# Side-chain swaps in a minibinder for a DUF721 protein

The target is a DUF721 domain-containing protein from Bacteroidota: MASRGNEQHMKEAIENLLQSYSLKGKVNEKRLVAAWQDLMGKKIAKHTRKIYISHNKLFLTIDSAPLKQELSFARDKIVELVNERLGEEVVEEVVIQ

The starting binder is a 63-residue minibinder: HEEEEEEKILKALFSELKKELISLKEELEEVEEEEEDEEFEELDKALENQIKLVEEEMKKEEQ

Predicted starting complex, target first:
């Protein structure tokens, strides 16, 4: 068994994989932000102060209390729309702040 | 030989990582394009650098 050579390459592969996943997450976040108004409409986009994805959760900061309540009832639909737009299962849960 | 199988697996992994990184770079360029954005430029450069690192690892596997 090529102990040191293979072990070093496996370590490097894991590090590159982790870095690549981090970059993928950032790219998906940029794609979602760019698509947000088209996806949710002007009213929701106007009241969305912050959007980010962390640990498969989509965090939305909404500056309208009535809109927060409306969106809270639509969490499952938001997940569906976002993942459909991104083309993969990126978001599992929506957190409305 | 186990060493040969491990080398084959590593080569396939780095090849797939390179393909994915190139795809991500293309996706980023399509959604951020005309506006000056330091985060966009930093992310684009980070993807380019990551692709270079993976290519260097692939060369080690071929040698």
């Amino acid at each position: 068994m090529a102990s040191r050579g293979n072990e070093q390459h496996m370590k490097e592969a894991i590090e590159n994989l982790l870095q690549s996943y981090s970059l993928k997450g950032k790219v998906n976040e940029k794609r979602l932000v760019a698509a947000w108004q088209d996806l949710m409409g002007k009213k929701i986009a106007k009241h969305t102060r912050k959007i980010y994805i962390s640990h498969n959760k989509l965090f939305l900061t909404i500056d309208s209390a009535p809109l927060k309540q409306e969106l809270s009832f639509a969490r499952d639909k938001i997940v569906e729309l976002v993942n459909e737009r991104l083309g993969e299962e990126v978001v599992e849960e929506v957190v409305i702040q | 030989h186990e060493e040969e199988e491990e080398e084959k697996i590593l080569k396939a992994l780095f090849s797939e990582l390179k393909k994915e990184l190139i795809s991500l770079k293309e996706e980023l360029e399509e959604v951020e394009e005309e506006e000056e954005d330091e985060e966009f430029e930093e992310l684009d450069k980070a993807l380019e650098n990551q692709i270079k690192l993976v290519e260097e690892e692939m060369k080690k596997e071929e040698q």

The site is a helical surface of the target, where nonpolar Ala13, Leu17, Leu23 and Val27 lie among polar Asn16 and Ser20. Acidic Glu12 sits toward one end, and basic Lys24, Lys26, Lys30 and Arg31 toward the other. The binder meets this surface with two helices and the loop between them.

All structures and binding effects here come from computation, not from measurement. Each variant is compared with the working design, meaning the best one so far.

## 1. Leu24Glu

What does Leu24Glu do to predicted affinity for the target?

It reduces it sharply. Leu24, in the binder's first helix, rests against target Lys24 and Val27, whereas the glutamate variant has no reliable bound pose. Although glutamate could in principle pair with the lysine, putting a charge into this nonpolar contact probably costs much more than it returns. Leucine stays.

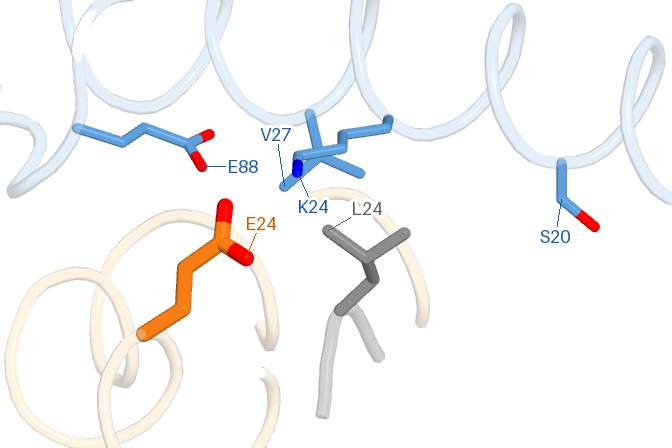
Leu24Glu is laid onto the earlier design's pose, with the old side chain gray, the new one orange, and target Ser20, Lys24, Val27 and Glu88 blue. Here and below, any dashes link polar atoms that lie close in one sampled model; the text counts only contacts that most of the models share.

## 2. Leu28Thr

What is the expected affinity change for the Leu28Thr variant?

A large decrease is predicted. Leu28, late in the binder's first helix, lies against target Val27 and Lys30. With threonine, the binder cannot be placed with confidence. The shorter, more polar side chain may be unable to cover that patch, and the swap is dropped.

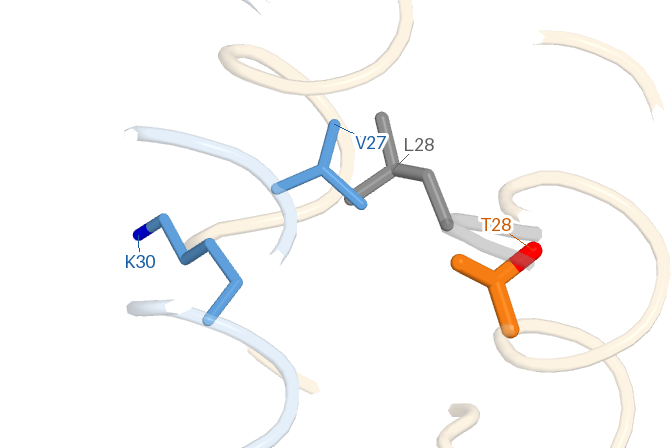
Leu28Thr is laid onto the earlier design's pose beside target Val27 and Lys30.

## 3. Glu27Gln

Suppose Glu27Gln were present. Would the design be expected to become a poorer binder?

No, it is predicted to be a better one. Glu27, in the binder's first helix, packs against target Arg31 and forms a salt bridge with it. Glutamine keeps the packing and makes a hydrogen bond instead. These contacts do not explain the gain by themselves, though removing a charge may ease repulsion within this glutamate-rich binder. Gln27 joins the working design.

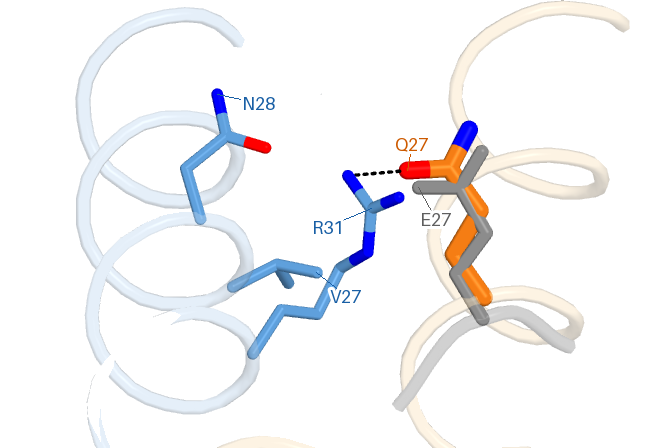
Glu27Gln is shown with target Val27, Asn28 and Arg31.

## 4. Lys11Met

Compared with the working design, does the Lys11Met version have improved predicted binding?

No, modelled binding is on a par. Neither lysine nor methionine makes a lasting contact with the target from this position in the binder's first helix, so a more nonpolar side chain presumably has nothing to engage. Lysine is retained.

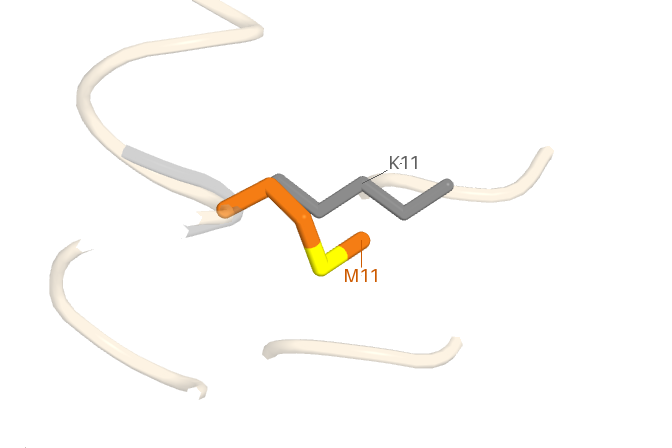
Lys11Met is shown with no target residue near enough to be drawn.

## 5. Leu28Met

What does Leu28Met do to computed affinity?

It reduces it. The binder's Leu28 touches both Val27 and Lys30 of the target, while methionine keeps only Val27. Binder Leu47 gains a contact with target Val27, apparently without making up the difference. Taken with the threonine variant, this suggests that leucine's size and branched shape matter along with its nonpolar character. Leu28 stays.

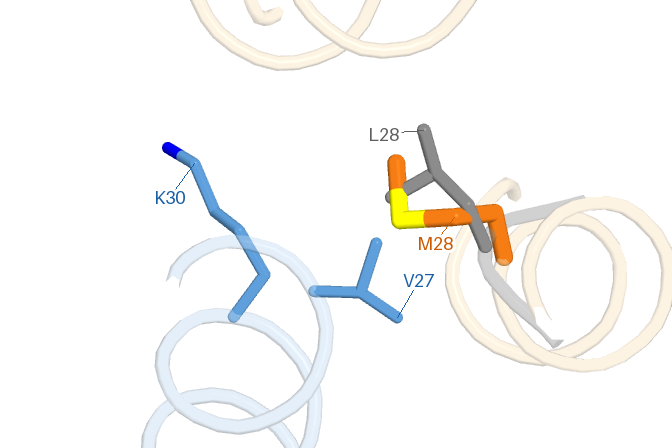
Leu28Met is shown beside target Val27 and Lys30.

## 6. Phe14Ile

What change in affinity is expected for Phe14Ile?

The prediction is a decrease. In the working design, Phe14 of the first helix lies against target His9 and Ala13. Isoleucine holds no steady contact, and farther along, binder Leu28 loses touch with target Val27. The aromatic ring probably supplies reach and surface that isoleucine lacks, and it is kept.

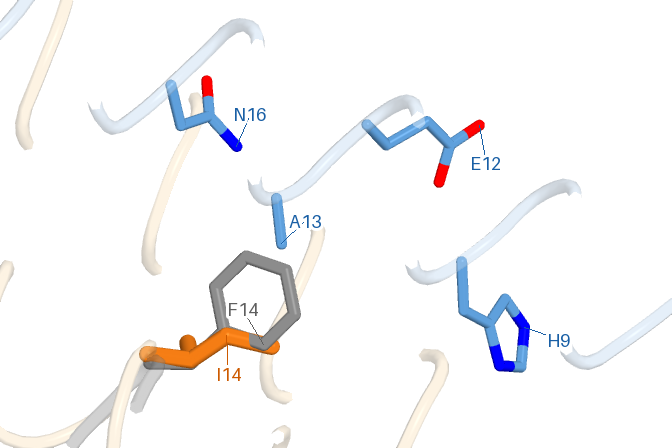
Phe14Ile is shown with target His9, Glu12, Ala13 and Asn16.

## 7. Glu20Phe

Suppose the binder carried Glu20Phe. Would its predicted binding be poorer?

No, it is predicted to be stronger. Glu20, in the binder's first helix, forms a salt bridge with target Lys24. Phenylalanine gives that up and settles against target Ser20, Tyr21 and Lys24. Lysine has a long hydrocarbon stem beneath its charge, and covering it and its neighbors may be worth more than an ion pair that competes with water. Phe20 is carried forward with Gln27.

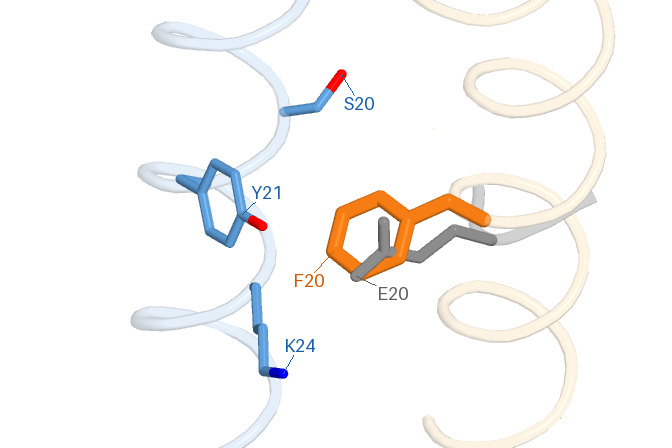
Glu20Phe is shown with target Ser20, Tyr21 and Lys24.

## 8. Asp37Glu

Set against the working design, does Asp37Glu improve modelled binding?

No, predicted binding declines steeply. Asp37, in the binder's loop, forms a salt bridge with target Lys30. Glutamate has the same charge but makes no stable contact with the target. Its extra methylene group may carry the carboxylate out of position or unsettle the loop. Aspartate remains.

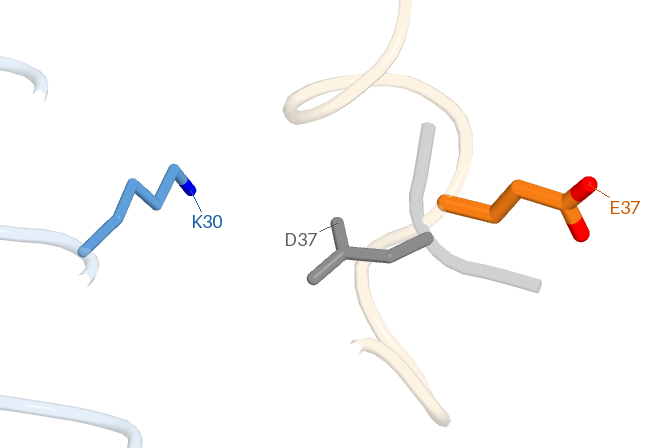
Asp37Glu is shown beside target Lys30.

## 9. Leu24Arg

What does Leu24Arg do to expected affinity for the target?

It lowers it greatly. The binder's Leu24 now rests on target Lys24, and the arginine variant yields no trustworthy pose. Repulsion from this basic region is plausible, but glutamate fares badly here too, so the simpler inference is that the position tolerates neither charge. The swap is set aside.

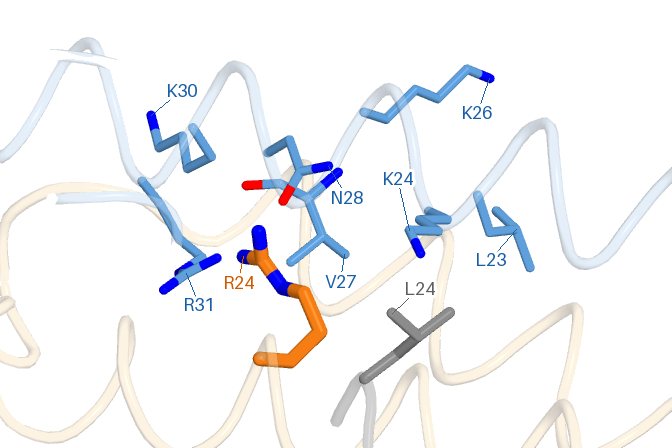
Leu24Arg is laid onto the earlier design's pose near target Leu23, Lys24, Val27 and Arg31.

## 10. Leu24Tyr

What is the expected affinity change for the Leu24Tyr variant?

A decrease is computed. Tyrosine touches target Lys24 as leucine does, but binder Phe20, one helical turn away, loses its contacts with target Ser20 and Lys24. The larger ring may crowd its neighbor. Together, the swaps at this position point to an uncharged side chain of moderate size, and leucine stays.

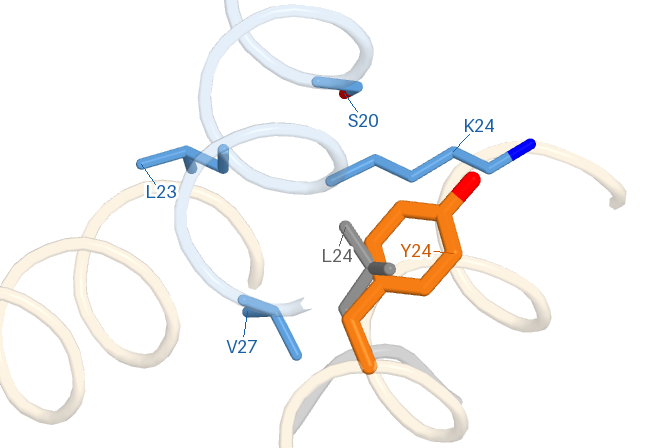
Leu24Tyr is shown with target Ser20, Leu23, Lys24 and Val27.

## 11. Leu43Trp

Suppose Leu43Trp were present. Would the design be modelled as a poorer binder?

Yes, it is predicted to be a far poorer one. Leu43, in the binder's second helix, sits against target Lys26 and Val27. With tryptophan, no dependable arrangement of the complex emerges. The bulky indole may not fit in the space that leucine fills, though the uncertain pose cannot confirm a clash. Leucine is retained.

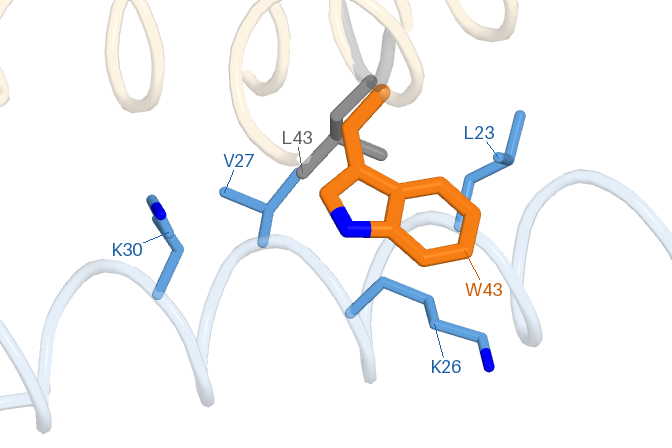
Leu43Trp is shown with target Leu23, Lys26, Val27 and Lys30.

## 12. Leu13Phe

Compared with the working design, does the Leu13Phe version have better predicted binding?

Yes, computed binding improves. Leu13, in the binder's first helix, only grazes target Met10, while phenylalanine packs against target Ala13 and Leu17. Binder Leu10 loses its contact with target Met10, but the ring's cover of a nonpolar patch seems to outweigh that. Phe13 joins Phe20 and Gln27 in the working design.

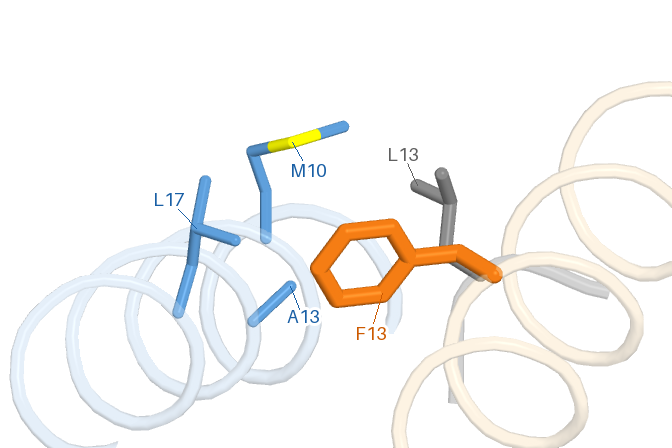
Leu13Phe is shown with target Met10, Ala13 and Leu17.

## 13. Gln50Leu

What does Gln50Leu do to predicted affinity?

It reduces it. Gln50, in the binder's second helix, hydrogen-bonds to target Asn16 and lies against target Gln19 and Leu23. Leucine touches these residues and target Ser20, but cannot make the hydrogen bond. Binder Leu43 and Ala46 gain contact with target Leu23, while binder Phe14 loses target Asn16. The added packing probably fails to repay the asparagine's loss of a polar partner. Glutamine stays.

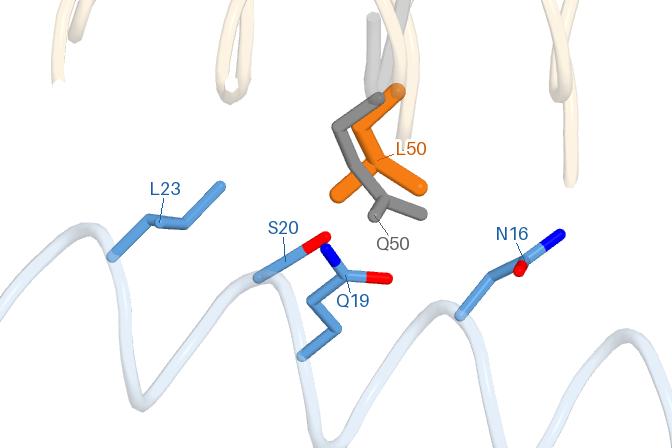
Gln50Leu is shown with target Asn16, Gln19, Ser20 and Leu23.

## 14. Phe40Asn

What change in affinity is expected for Phe40Asn?

A decrease is predicted. Phe40, in the binder's second helix, only brushes target Lys30, and asparagine actually packs against it, so the interface contacts do not account for the result. The ring may support the binder's own fold, or asparagine may suit a helix less well. The swap is not kept.

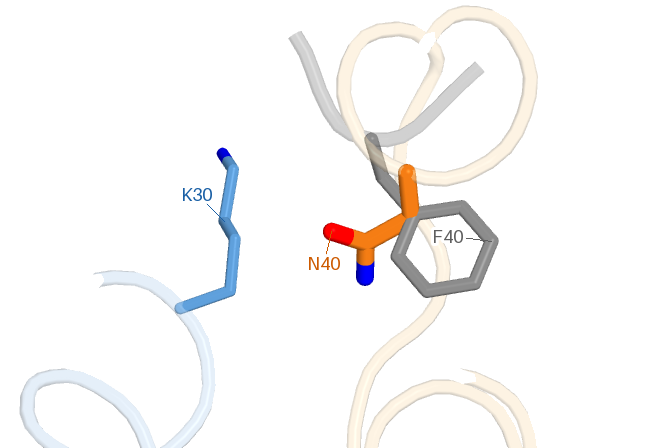
Phe40Asn is shown beside target Lys30.

## 15. Glu57Asn

Suppose the binder carried Glu57Asn. Would it be expected to bind more poorly?

No, it is predicted to bind about as well as before. Glu57, in the binder's second helix, lies against target Glu12 despite their like charges. Asparagine removes that repulsion but only skims target Glu12 and Asn16. The relief and the lost packing may cancel out. The working design keeps glutamate.

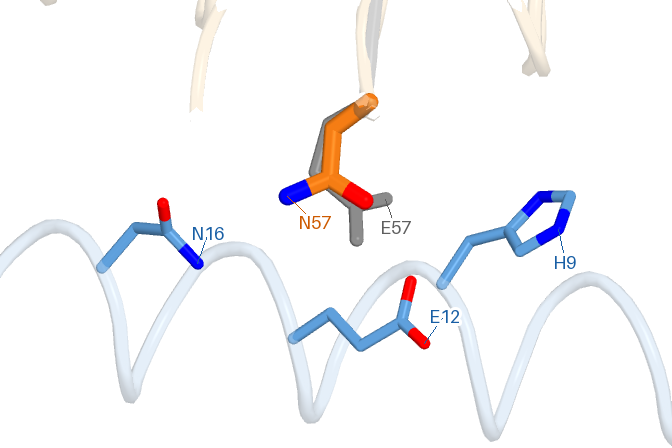
Glu57Asn is shown with target His9, Glu12 and Asn16.

## 16. Leu53Lys

Next to the working design, does the Leu53Lys version show improved computed binding?

No, predicted binding is much the same. From this position in the binder's second helix, leucine and lysine each make only glancing contact with target Asn16. The new charge can probably stay in water at the edge of the interface. Leucine remains.

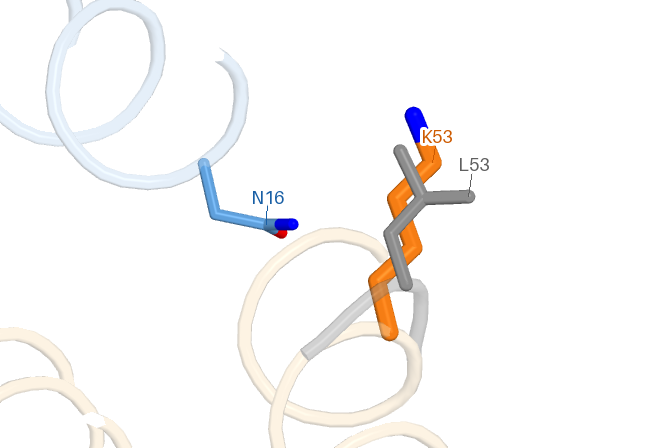
Leu53Lys is shown beside target Asn16.

## 17. Glu7Lys

What does Glu7Lys do to modelled affinity for the target?

It leaves it essentially alone. This position lies early in the binder's first helix, and neither side chain keeps in contact with the target, which probably explains why reversing the charge matters so little. The swap is not carried forward.

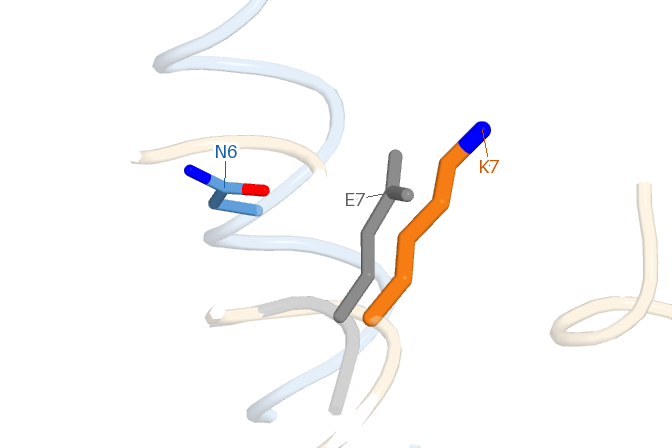
Glu7Lys is shown near target Asn6.

## The resulting design

The best design overall carries Leu13Phe+Glu20Phe+Glu27Gln: HEEEEEEKILKAFFSELKKFLISLKEQLEEVEEEEEDEEFEELDKALENQIKLVEEEMKKEEQ

It is predicted to bind far better than the starting binder, and its interface is modelled with confidence.

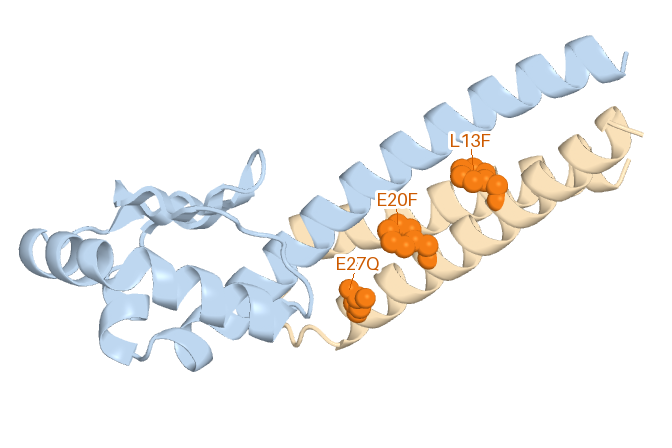
The whole complex is shown with the target pale blue, the binder pale orange, and the side chains from Leu13Phe+Glu20Phe+Glu27Gln as orange spheres.

## What this target wants from a binder

The predictions favor a largely nonpolar face on the binder's first helix, with aromatic rings where they can reach the target. Binder Phe13 covers target Ala13 and Leu17, binder Phe14 meets target Ala13 and Asn16, and binder Phe20 lies on target Ser20 and Lys24. At binder positions 24, 28 and 43, facing the target from Lys24 to Lys30, leucine is favored over every replacement tried. Binder Leu10, Leu17, Leu21 and Leu47 add packing, though no variant tests them.

The favored polar contacts are specific: binder Gln27 with target Arg31, binder Gln50 with target Asn16, and the short binder Asp37 with target Lys30. Salt bridges from binder Glu39 to target Lys30 and from binder Lys60 to target Glu12 are also modelled, but untested.

In the binder, the predictions argue against charge at position 24, large rings at 24 or 43, threonine or methionine at 28, and a longer acid at 37. They also disfavor giving up the rings at 14 and 40, or trading the hydrogen bond at 50 for more packing. The swaps tried at binder positions 7, 11, 53 and 57 make little predicted difference.